We start with a nanobody modelled against a MarR family DNA-binding transcriptional regulator from Alphaproteobacteria.

The nanobody: QVQLVESGGGLVQAGGSLRLSCAASGIIDDITTMGWYRQAPGKERELVAGIIIGLGIGYYADSVKGRFTISRDNAKNTVYLQMNSLKPEDTAVYYCAARGPNPYDASYWGQGTQVTVSS

Its target: MMIDGYVSATGVGDVDAVAQALSMMREASQLERLLDAYFNSHSLSQLKFHILIVIDREPDTDSLRQSEINQRLDISKPVLHRTVASLLKDGLLVRRDDPEDSRAHRLALTDASKTVLASILPGYFETISDFMEKQP

Numbering runs sequentially along each chain, with no antibody scheme. In CDR2, Ile52 and Leu55 rest on target Asp90, Ile57 on target Ser43, and Tyr59 on target Ala112 and Thr115. Framework Tyr37 hydrogen-bonds to target Asp111, while CDR3 reaches the target strand carrying Val94 and Arg95. All structures and outcomes here are model predictions, and experiments might disagree.

Our first mutant is p.Tyr59Leu + p.Pro103Arg. The tyrosine lies against that target helix at Ala112 and Thr115, and the proline grazes target Leu88, Val94 and Arg95. Predicted engagement falls far below that of the starting design, our reference. No reliable pose emerges, and we cannot separate the two mutations.

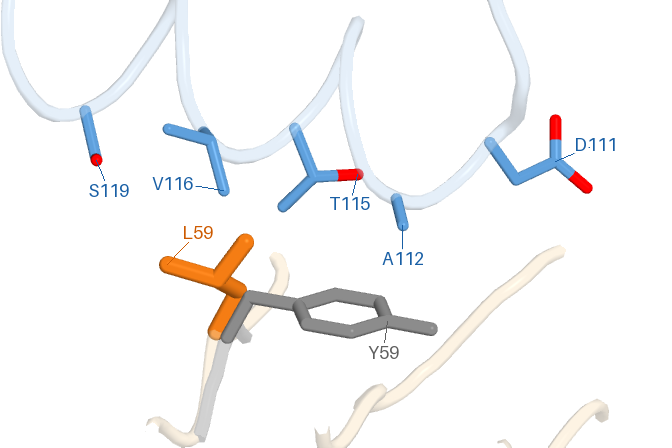
Here is p.Tyr59Leu on the earlier pose, old side chain gray and new orange, with target residues including Ala112 and Thr115 blue. Only one of the repeated predictions is pictured each time, with dashes for its possible hydrogen bonds; the discussion ignores those that don't recur across predictions.

Now take p.Tyr59Phe, which removes just the hydroxyl from the ring facing target Ala112 and Thr115. The modelled grip loosens drastically, leaving no dependable pose. The hydroxyl seems to matter, although the tyrosine's packing contacts do not explain why.

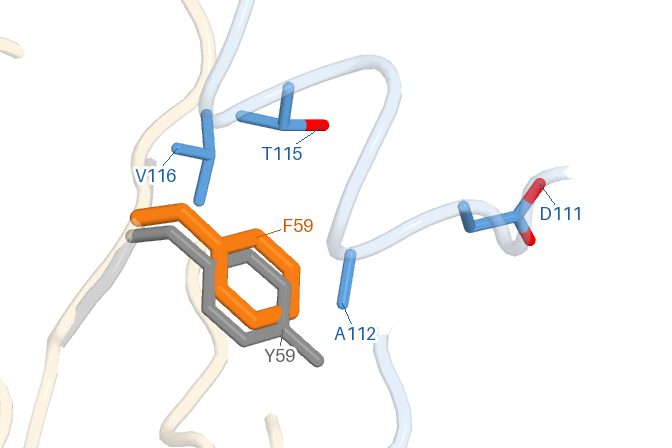
We see p.Tyr59Phe beside target Asp111, Ala112, Thr115 and Val116.

In CDR3, p.Pro101Gln replaces a proline with no lasting target contact. This is a predicted gain for binding, and it becomes the reference. The glutamine brushes target Leu88 and Lys89, binder Thr32 settles on target Gly91, and binder Leu47 leaves target Thr115. Perhaps removing the proline lets the loop sit more comfortably.

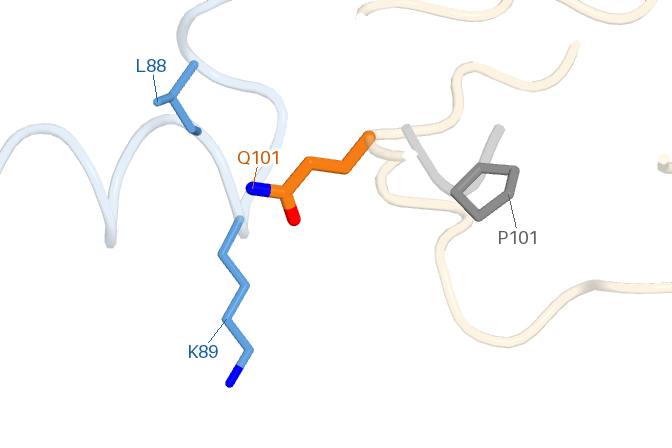
This is p.Pro101Gln with target Leu88 and Lys89.

Consider p.Arg99Lys + p.Tyr104Leu + p.Asp105His. The arginine meets target Thr110, the tyrosine hydrogen-bonds to the target backbone at Arg95 and Arg96, and the aspartate touches target Val94. Against the reference, the computed hold is far looser. Without a trustworthy pose, we cannot say which change is responsible.

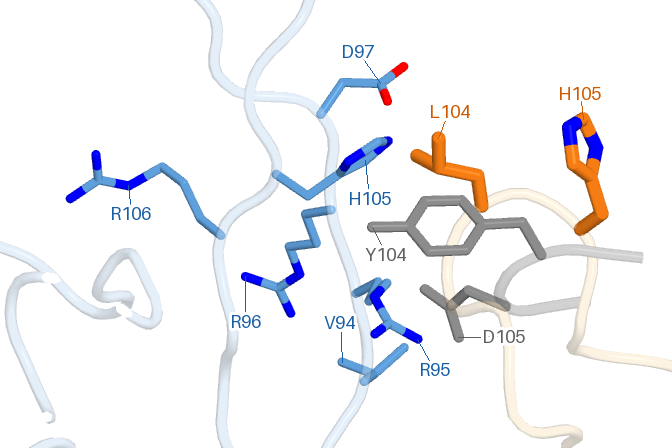
Laid onto the earlier pose, p.Tyr104Leu + p.Asp105His appear with target Val94, Arg95 and Arg96.

With p.Gly54Arg + p.Ile57Leu, we change a glycine skimming target Asp90 and an isoleucine resting on target Ser43. This mutant is expected to bind more strongly, and both mutations carry forward. Binder Arg54 forms a salt bridge with target Asp90, hydrogen-bonds to target Ser86 and lies along target Lys89, plausibly outweighing repulsion from nearby target Lys48. The new leucine makes only faint contact, and binder Leu47 regains target Thr115.

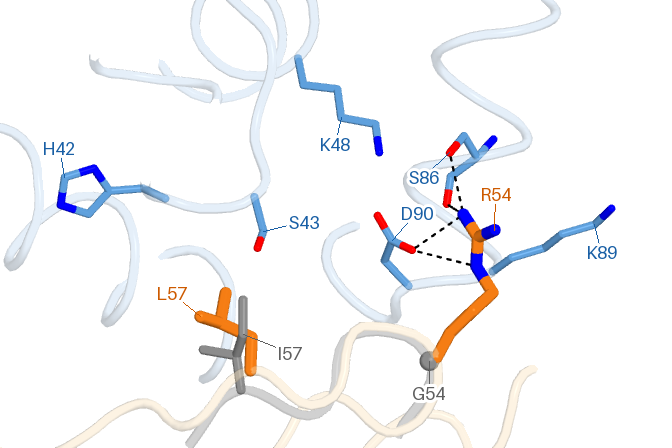
Here p.Gly54Arg + p.Ile57Leu appear with target Ser43, Lys48, Ser86, Lys89 and Asp90.

In p.Leu55Lys + p.Gln101Trp, the outgoing leucine leans on target Asp90 and the glutamine brushes target Leu88 and Lys89. The reference remains the better predicted binder. The tryptophan makes fuller contact with both neighbours, but CDR3 loses packing at target Arg95 and Asp97. The lysine still touches Asp90 but sits near target Lys48, so repulsion may contribute.

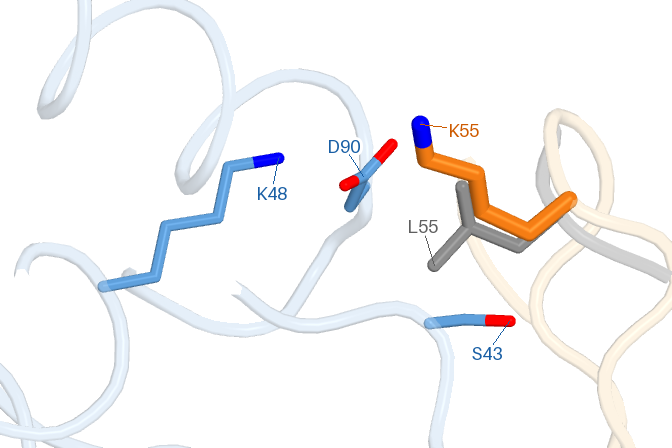
We see p.Leu55Lys with target Ser43, Lys48 and Asp90.

Next, p.Ile52Val + p.Pro103Ser alters an isoleucine touching target Asp90 and Leu92 and a proline touching target Arg95. Predicted engagement is comparable, so the reference stays. The shorter valine loses Leu92, and the serine grazes target Val94 and Thr110. New contacts elsewhere, including binder Leu57 against target Val116, may compensate.

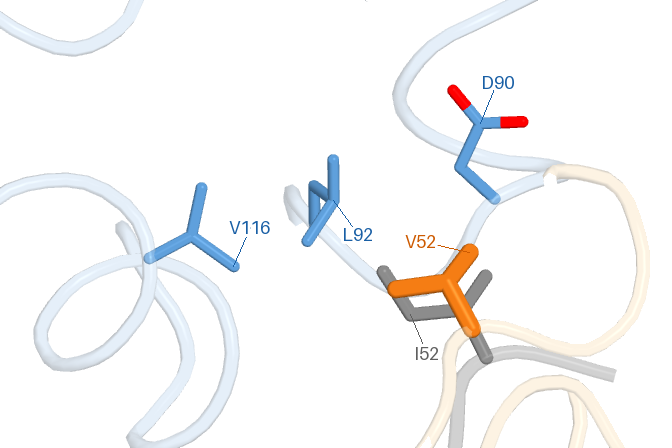
This is p.Ile52Val beside target Asp90, Leu92 and Val116.

Mutant p.Ile52Tyr + p.Arg99Leu changes that same isoleucine and an arginine lightly touching target Val94 and Thr110. The computed grip loosens sharply, with no credible pose. Crowding by the ring or loss of the positive charge could be responsible.

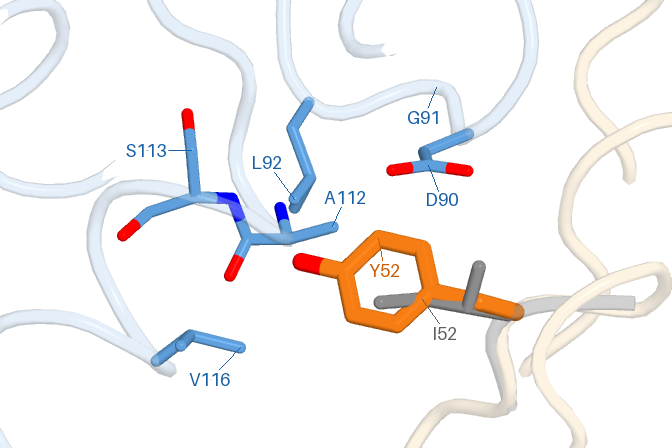
On the earlier pose, p.Ile52Tyr appears among target Asp90, Leu92, Ala112 and Val116.

Now comes p.Thr33His + p.Arg54Asn + p.Pro103Trp. The threonine skims target Asp90, Gly91 and Ala112, the arginine pairs with Asp90, and the proline meets target Arg95. Together they bring a large predicted loss for binding. The pose is uncertain, but asparagine cannot keep the salt bridge, and the added rings may fit poorly.

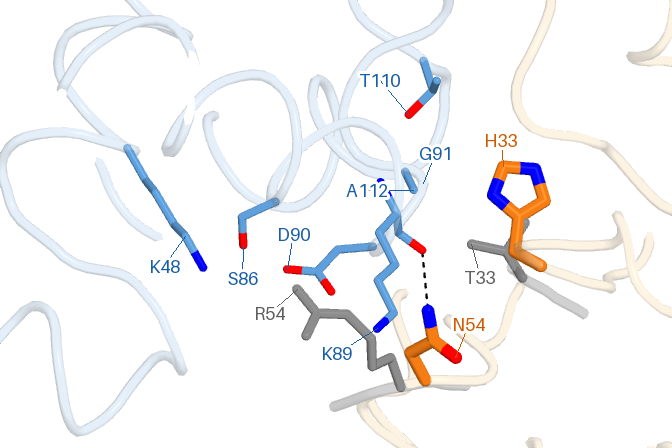
Here are p.Thr33His + p.Arg54Asn with target Ser86, Asp90, Gly91 and Ala112.

What about p.Pro103Ala + p.Tyr104Pro? The proline rests on target Arg95, and the tyrosine hydrogen-bonds to target Asp97 and His105. The modelled hold is about as firm as before, and we keep the reference. Both new residues merely brush target Val94, suggesting that those hydrogen bonds are dispensable here.

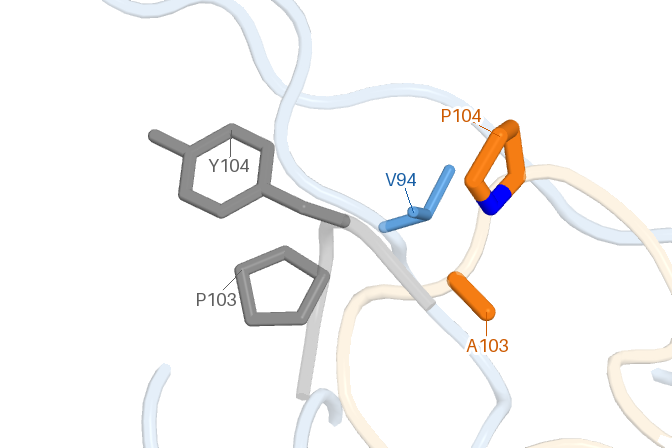
With the old binder laid onto the new pose, p.Pro103Ala + p.Tyr104Pro appear beside target Val94.

Mutant p.Arg54His + p.Tyr59Lys + p.Tyr104Asp replaces partners of target Asp90, Thr115 and Asp97, respectively. We would expect much weaker binding from this prediction. No pose is convincing, and losing the salt bridge and binder Tyr59 could both contribute.

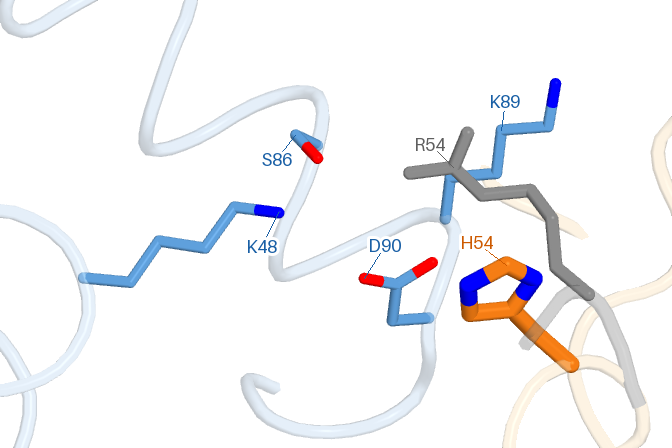
We see p.Arg54His with target Lys48, Ser86, Lys89 and Asp90.

In p.Thr33Lys + p.Pro103Ser + p.Tyr104Met, the threonine sits close to target Gly91, while the proline and tyrosine meet target Arg95 and Asp97. The reference is predicted to bind far better, and the mutant finds no secure pose. Since both CDR3 positions have tolerated changes, suspicion falls on the long, charged lysine, though it is not tested alone.

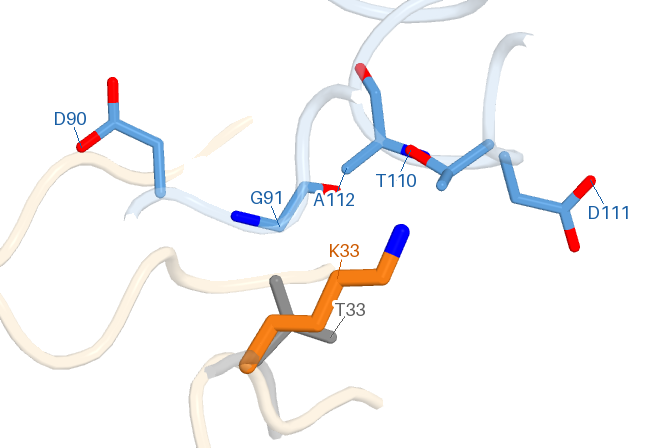
Overlaid on the earlier pose, p.Thr33Lys appears with target Asp90, Gly91 and Ala112.

With p.Arg54Met + p.Tyr59Thr + p.Tyr104Phe, we revisit the residues facing target Asp90, Thr115 and Asp97. Computed engagement is greatly reduced, and the placement is unreliable. Methionine has no charge and threonine no ring, so two useful CDR2 contacts may vanish together.

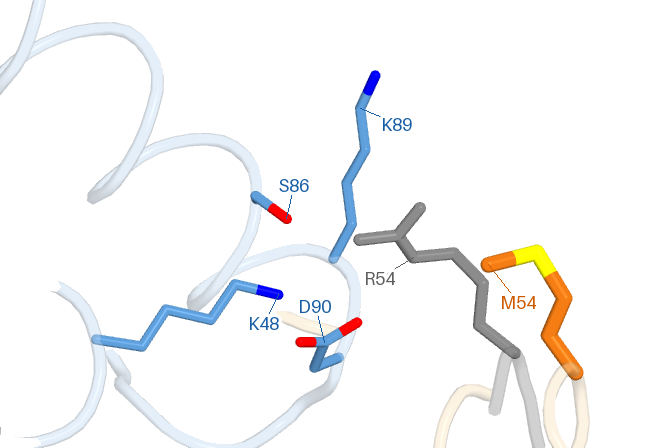
Here p.Arg54Met is set on the earlier pose beside target Ser86, Lys89 and Asp90.

Take p.Thr32Tyr + p.Arg99Thr, where the original threonine contacts target Gly91 and the arginine grazes target Val94 and Thr110. The predicted grip loosens. The tyrosine spreads over target Leu88, Lys89 and Gly91, but binder Thr99 makes no lasting contact. Perhaps the extra packing cannot make up for the missing arginine.

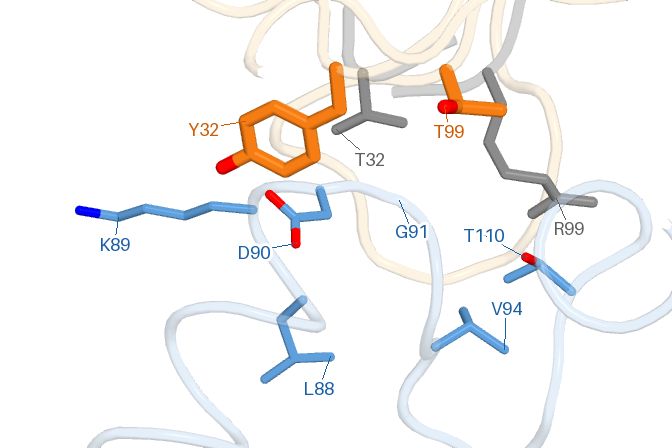
This is p.Thr32Tyr + p.Arg99Thr with target Leu88, Lys89, Gly91, Val94 and Thr110.

On its own, p.Ile52Tyr replaces the side chain lying against target Asp90 and Leu92. The modelled hold is far looser than the reference's, with no settled pose. This mutation therefore suffices for a large predicted loss, probably because a space that accepts isoleucine or valine is too tight for tyrosine.

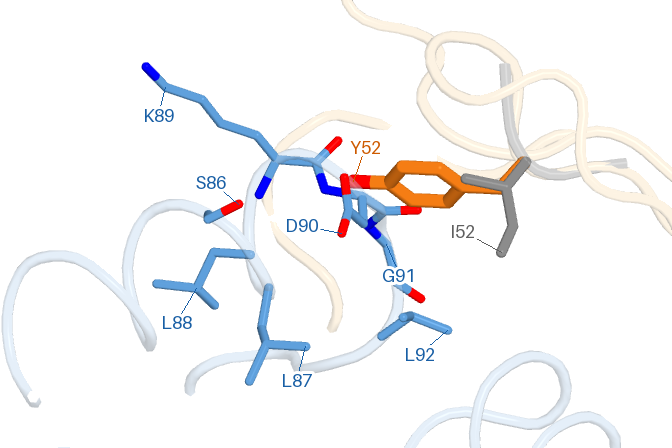
Placed on the earlier pose, p.Ile52Tyr appears with target Ser86 through Leu92.

In p.Leu57Thr + p.Pro103Ser + p.Ala106Pro, the leucine skims target His42 and Ser43, the proline meets target Arg95, and the alanine has no persistent contact. This mutant is predicted to outperform the reference, and replaces it. Binder Thr57 hydrogen-bonds to target Ser43, the new serine brushes target Val94 and Thr110, and the new proline stays off the target. Binder Arg99 gains a salt bridge to target Asp111, and binder Asn102 hydrogen-bonds to target Arg95's backbone. A better polar match and a reshaped CDR3 may both help.

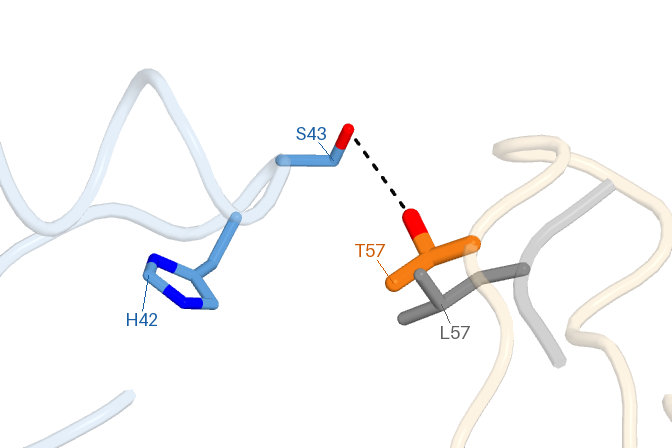
We see p.Leu57Thr beside target His42 and Ser43.

That mutant is the best overall, predicted to bind far better than the start and with a confidently modelled interface. It carries p.Gly54Arg + p.Ile57Thr + p.Pro101Gln + p.Pro103Ser + p.Ala106Pro.

Its sequence: QVQLVESGGGLVQAGGSLRLSCAASGIIDDITTMGWYRQAPGKERELVAGIIIRLGTGYYADSVKGRFTISRDNAKNTVYLQMNSLKPEDTAVYYCAARGQNSYDPSYWGQGTQVTVSS

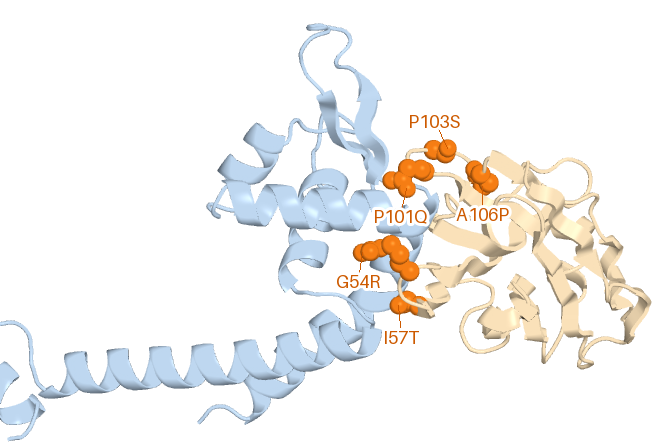
The whole complex shows the target pale blue, the binder pale orange, and side chains changed from the start as orange spheres.

So what does this target want? Around target Asp90 and Leu92, the predictions favor a compact aliphatic residue at binder position 52 and arginine at 54, with leucine retained at 55. Target Ser43 appears to suit a small hydroxyl-bearing partner at binder 57. Along the target helix starting at Asp111, they favor tyrosine at binder 59, hydroxyl included, supported by binder Tyr37, Leu47 and Arg99. In CDR3, glutamine is preferred to proline at 101, while 103 and 104 tolerate some change.

The clearest things to avoid in the binder are tyrosine at 52 and phenylalanine at 59. Less certainly, because those mutations come in combinations, the predictions disfavor bulk at 33, lysine at 55, and giving up the arginine at either 54 or 99.